Minibinder design against a DUF721 domain-containing protein

A serine sits in a short loop at this binding site, with tyrosines to either side and helices nearby. The target was a DUF721 domain-containing protein from a Saprospiraceae bacterium, and the binder was an 89-residue helical minibinder. All structures and shifts in binding came from computation, not experiment.

Target sequence: MRDHESKLKDLLKNFSEQGHLKGKLLNKRIEIIWKERYQSIAVYTTKVQFKDGQLAVWVSSAPLRYELNLKKVQIILQLNEALKENLIVRLDIR

Starting binder: SDEELLKNPRLVHAVFLAQAADSPEEALRSMEEVYRLARQGVPGAERAYELALRHFERQGRRRELRRVEREGSRFPALRRALRRWRRRR

This is the structural model for those sequences.
Amino acid sequence: MRDHESKLKDLLKNFSEQGHLKGKLLNKRIEIIWKERYQSIAVYTTKVQFKDGQLAVWVSSAPLRYELNLKKVQIILQLNEALKENLIVRLDIR
Amino acid sequence: SDEELLKNPRLVHAVFLAQAADSPEEALRSMEEVYRLARQGVPGAERAYELALRHFERQGRRRELRRVEREGSRFPALRRALRRWRRRR
Repeated sequence: MRDHESKLKDLLKNFSEQGHLKGKLLNKRIEIIWKERYQSIAVYTTKVQFKDGQLAVWVSSAPLRYELNLKKVQIILQLNEALKENLIVRLDIR
Repeated sequence: SDEELLKNPRLVHAVFLAQAADSPEEALRSMEEVYRLARQGVPGAERAYELALRHFERQGRRRELRRVEREGSRFPALRRALRRWRRRR
């Protein structure tokens, strides 16, 4: 009885940790792809977050943020192509 | 150098536009700003040119790469970078 309940708790914890780790690995993968694809602006990119289809990118240059906002659709397509999956639905430039 | 490039947002923007282009025409048009700034002797233009060459190579855009190599050769400020690029093979 108690051994069954303990094993179930361990399984549920392991699943949760796998999902958390997978999310962190995906965030890092997307950050790497962003910086490799757009090398000229990599140093201006201060943070990259991905969750639930939304990619958020923090950029330390206001003129560059303006240019990025003009090209959101192109950037989403280019990043999804590099990922080989249509994971990114929205791009938010901060 | 990277430091010189980062001090010139016009160069950074021009290279970014070339990197984000979805057509050969847009990519080549974006390079015109790099050439103009190189002609003016703006520090960092050589590095901007190198980043663009690397981008076209990594993306397999051989026609753009060859065109940009040819066009850049017309600018003295870019010839040193072009020679370094060609030695890499």

The binder's first helix lay across that serine, S40, and reached the target helices carrying L64 and K71. Every change was made to the binder, on the current lead, and compared with that lead.

The first design introduced L5R in the first helix, where leucine had no steady target contact. It was predicted to bind better and became the current lead. Arginine packed against target V43, but binder L6 lost that same contact, so the gain had no clear explanation.

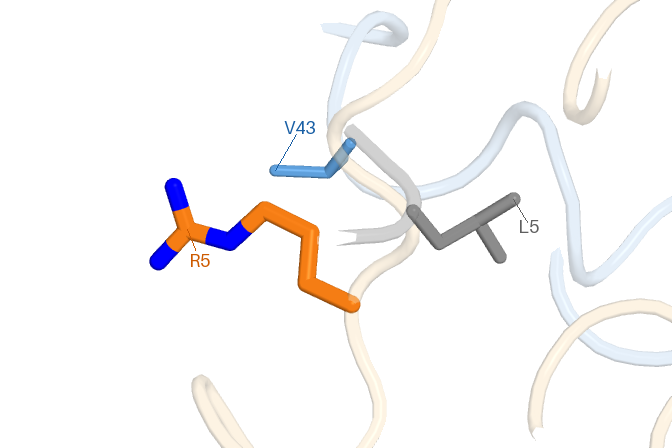
L5R beside target V43, with the old binder laid onto the new pose (old side chain gray, new orange, target residues blue). Only one of the repeated predictions is pictured each time, with dashes for its possible hydrogen bonds; only those that persist from model to model count as bonds in the text.

In the third helix, Q59E replaced a glutamine that lay against target R37 and hydrogen-bonded to it. This was expected to reduce affinity. Glutamate formed a salt bridge with R37, but binder Q19 lost its backbone hydrogen bond to that residue, a cost that may have outweighed the charge pairing.

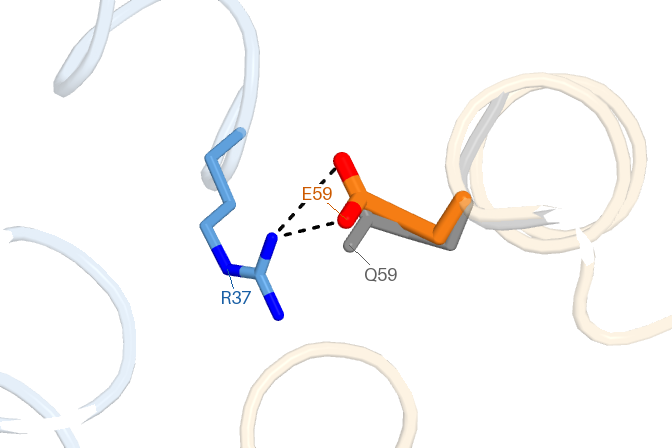
Q59E with target R37.

L51F, in the same helix, enlarged a leucine resting on target S40. Predicted binding stayed about level, and leucine was kept. The ring also reached target Q39, a gain perhaps offset by the loss of binder F16's backbone hydrogen bond to S40.

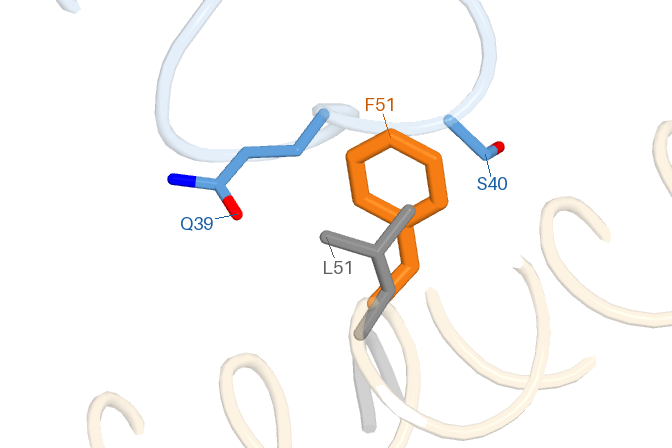
L51F with target Q39 and S40.

H13I replaced a first-helix histidine that touched and hydrogen-bonded to target E67. The change was expected to enhance affinity greatly and was carried forward. Isoleucine packed against target P63, L64 and E67, while binder V12 reached target I41 and binder F16 reached target I75. Covering this largely nonpolar patch was probably worth more than the hydrogen bond.

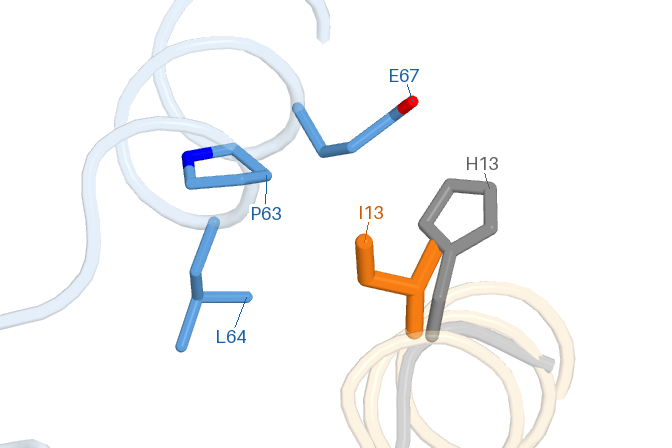
H13I with target P63, L64 and E67.

Further along that helix, Q19 leaned on target Y38 and made a backbone hydrogen bond with R37. Q19L was predicted to be highly damaging. Leucine kept the bond but lost Y38, and its nonpolar tip was probably a poor match for the loop's polar groups.

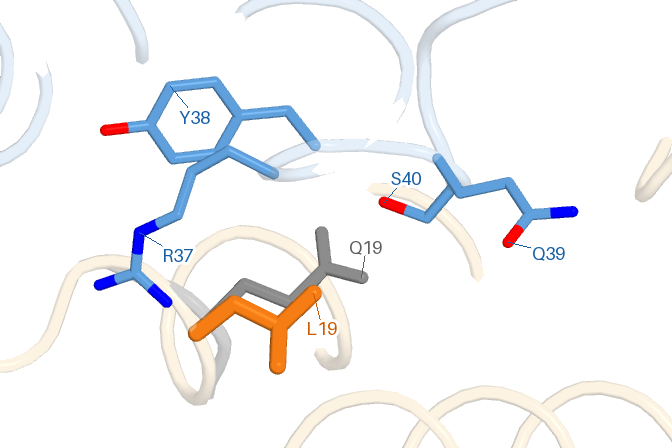
Q19L with target R37, Y38, Q39 and S40.

I13T substituted a smaller, polar residue for the isoleucine on target P63, L64 and E67. The design was predicted to bind worse. Threonine touched only E67, suggesting that it offered too little hydrocarbon to cover the patch.

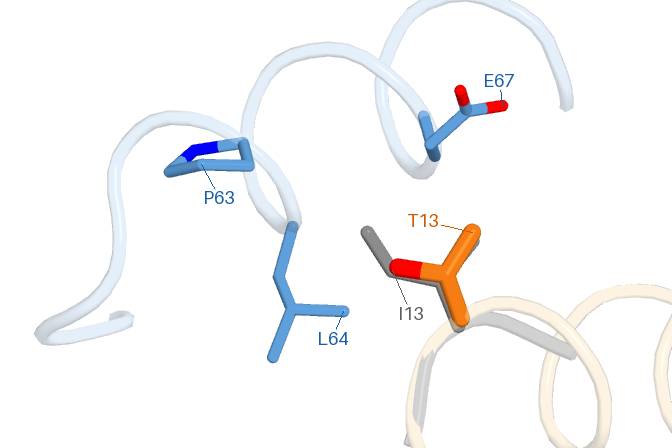
I13T with target P63, L64 and E67.

Q19E put a charge on the glutamine that met target R37 and Y38. Predicted to be advantageous, it joined the current lead. Glutamate kept those contacts and hydrogen-bonded to target S40 and the backbone of Q39 and S40. A carboxylate is a good acceptor for backbone NH groups and hydroxyls, which likely explained the gain.

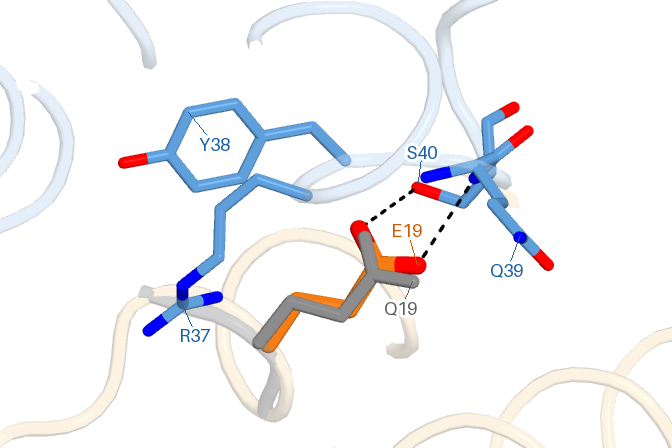
Q19E with target R37, Y38, Q39 and S40.

L17F enlarged a first-helix leucine that only grazed target E67 and K71. A large drop in affinity was predicted. The ring packed against target K71, Q74, I75 and Q78, but the binder shifted, with its F16 losing target E67 and L68 and its V12 losing target Y44. The added bulk seemed to displace more useful packing.

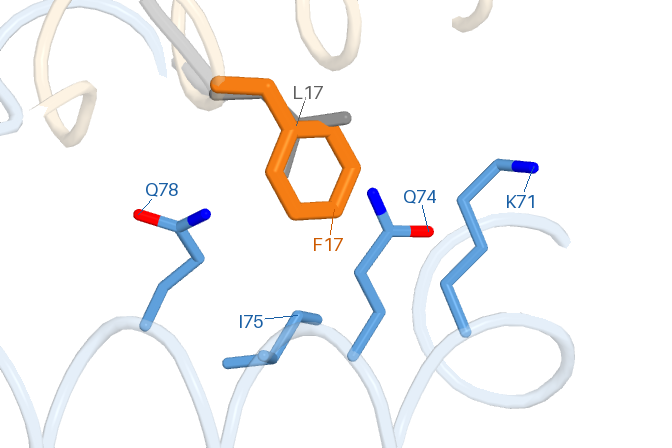
L17F with target K71, Q74, I75 and Q78, the old binder laid onto the new pose.

In the loop after the first helix, A21N replaced an alanine that brushed target Q78. It was predicted to be tolerated, without benefit, and was not kept. Asparagine hydrogen-bonded to target K71 while binder E26 lost its salt bridge there, apparently an even trade.

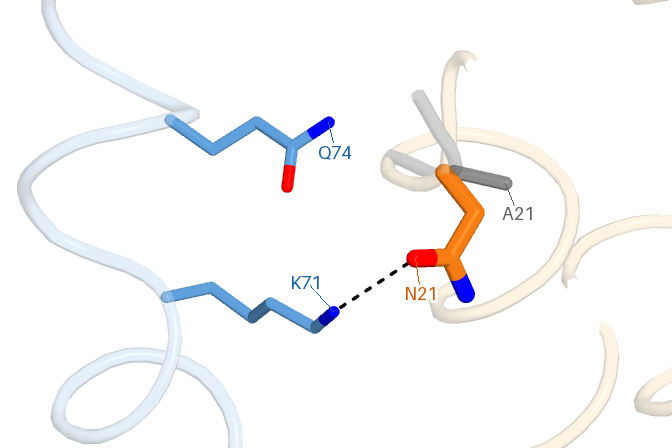
A21N with target K71 and Q74.

E19W exchanged the glutamate bonded to the target's S40 loop for tryptophan. This design was predicted to bind far worse. No reliable binding arrangement emerged, probably because the bulky ring could neither fit there nor accept the loop's hydrogen bonds.

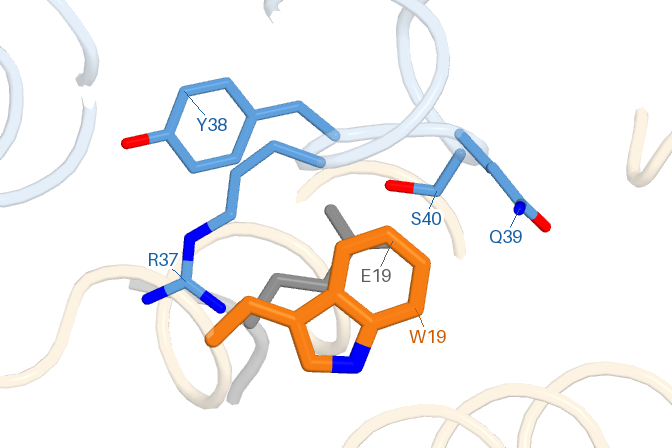
E19W with target R37, Y38, Q39 and S40.

Binder F16 sat among target Y38, I41, E67, L68 and K71, with a backbone hydrogen bond to S40. Adding a hydroxyl through F16Y was expected to reduce affinity sharply. The binder's placement became uncertain, suggesting that this pocket had no room or partner for a polar tip.

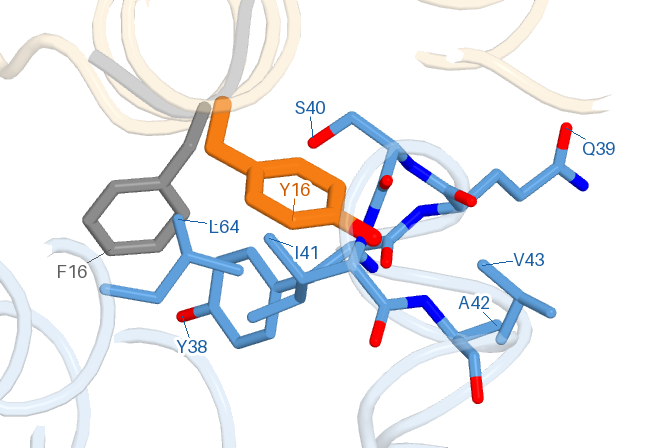
F16Y laid onto the earlier design's pose, with target Y38 through V43 and L64.

One helical turn away, V12I lengthened a valine touching target Y44 and L64. The prediction was for weaker binding. Isoleucine kept both contacts and added target S40, so the contacts did not explain the loss; slight crowding was one possibility.

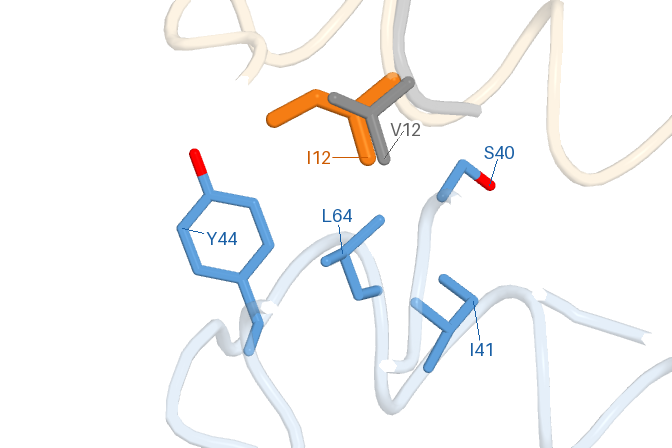
V12I with target S40, I41, Y44 and L64.

E26D shortened the second-helix glutamate that formed a salt bridge with target K71. Little change in affinity was expected, and glutamate stayed. Aspartate made no steady target contact, implying that the bridge contributed little.

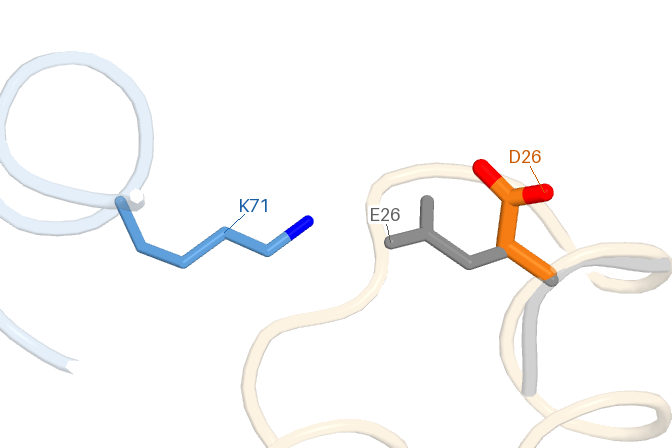
E26D with target K71.

E19P+A20D changed both the glutamate on the target loop and the neighboring alanine, which made a backbone hydrogen bond with target Q78. Together they were predicted to be severely damaging. The complex could not be modelled with confidence. Proline lacks a carboxylate and tends to disrupt helices, but the two changes' effects could not be separated.

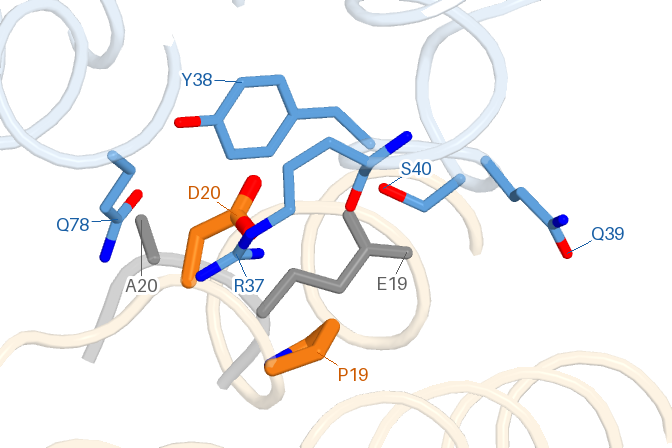
E19P+A20D laid onto the earlier design's pose, with target R37 through S40 and Q78.

I13L swapped the isoleucine, then touching target P63 and E67, for its isomer. Binding was predicted to be much worse. Leucine touched only E67, and binder F16 and E19 lost some of their hold on the target loop. Shape evidently mattered as well as hydrophobicity, with isoleucine's branch near the backbone probably fitting better.

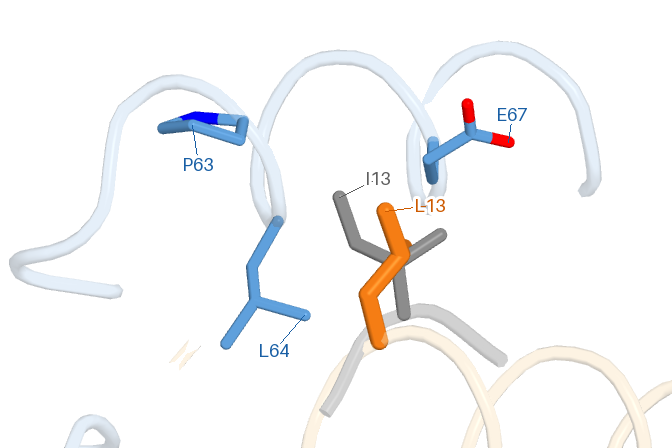
I13L with target P63, L64 and E67.

A20T enlarged the alanine linked to target Q78 by a backbone hydrogen bond. It was predicted to be neutral and was set aside. Threonine kept the bond and touched target Y38, perhaps balancing the loss of binder F16's backbone bond to target S40.

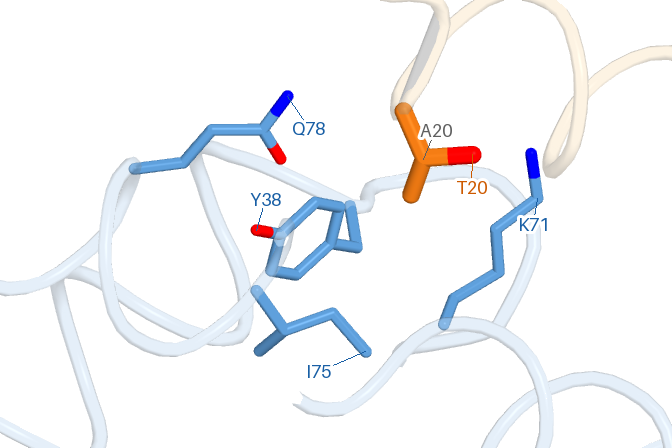
A20T with target Y38, K71, I75 and Q78.

F16R+E19D put arginine in place of the phenylalanine by target Y38, I41 and L68, and shortened the glutamate on the S40 loop. The pair was expected to reduce affinity greatly. No dependable pose was found. A buried charge, an acid too short to reach the loop, or both could have been responsible.

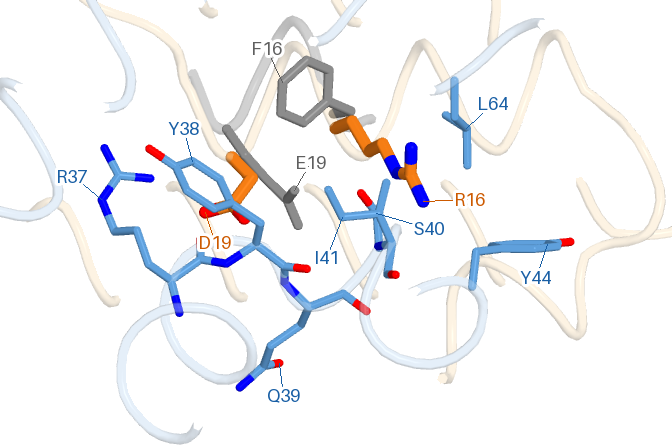
F16R+E19D laid onto the earlier design's pose, with target R37 through I41, Y44 and L64.

In the third helix, H55S replaced a histidine in glancing contact with target R37. The design was predicted to bind about as well as the current lead, which stood. Serine only brushed target Q39, so neither side chain appeared to contribute much.

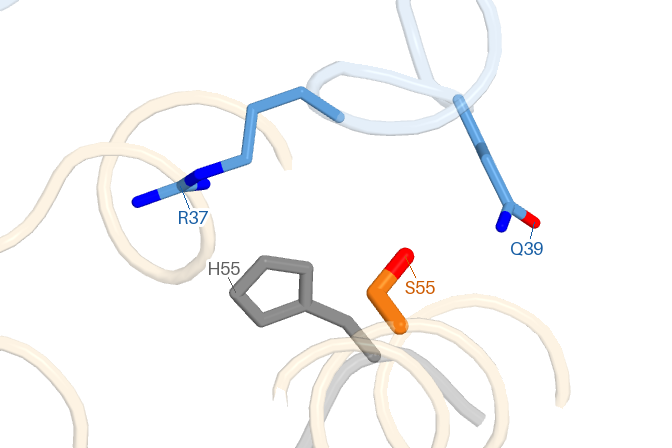
H55S with target R37 and Q39.

P9I+H55F replaced a first-helix proline with no steady target contact and the same histidine near target R37. The combination was expected to enhance affinity and was adopted. I9 packed against target Y44 and F55 against target R37, while binder I13 regained target L64 and binder L17 settled on target K71. Broader nonpolar packing plausibly helped, though neither change was tried alone.

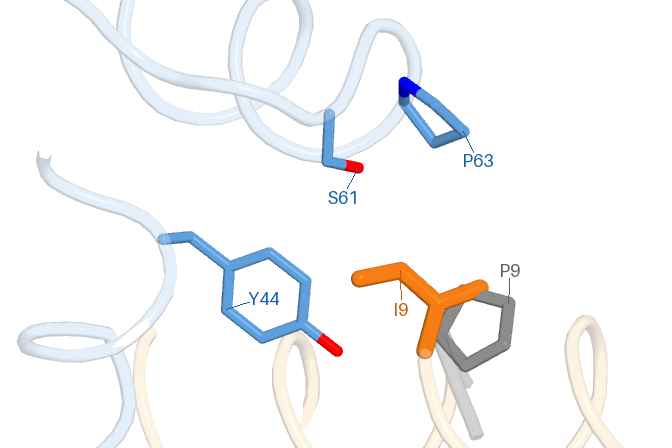
P9I with target Y44, S61 and P63.

The best design overall was L5R+P9I+H13I+Q19E+H55F. It had a confidently modelled interface and was predicted to bind far better than the starting binder.

Final binder: SDEERLKNIRLVIAVFLAEAADSPEEALRSMEEVYRLARQGVPGAERAYELALRFFERQGRRRELRRVEREGSRFPALRRALRRWRRRR

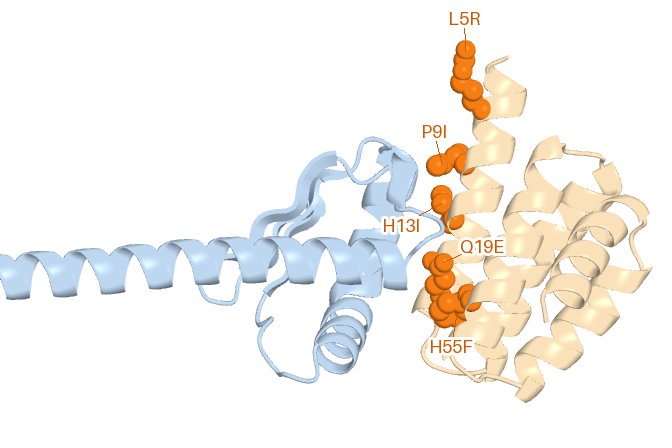
The final complex, with the target pale blue, the binder pale orange and side chains that differ from the start as orange spheres.

The predictions favored an interface carried by binder positions 13, 16 and 19. Position 13 did best with isoleucine against target P63, L64 and E67. Position 16 suited phenylalanine, its nonpolar ring among target Y38, I41, L68 and I75. Position 19 did best with glutamate, hydrogen-bonding to target S40 and the loop backbone. Around this core, they favored valine at 12 by target Y44, leucine at 17 by target K71, and I9 and F55 as a pair against target Y44 and R37. Arginine at 5 was also favored, although it had no steady contact in the final complex.

The predictions argued against histidine, threonine or leucine at 13, a hydroxyl on the ring at 16, leucine or tryptophan at 19, and extra bulk at 12 or 17. Salt bridges at the edge offered little: adding one to target R37 came with worse predicted binding, and removing one to target K71 made almost no difference.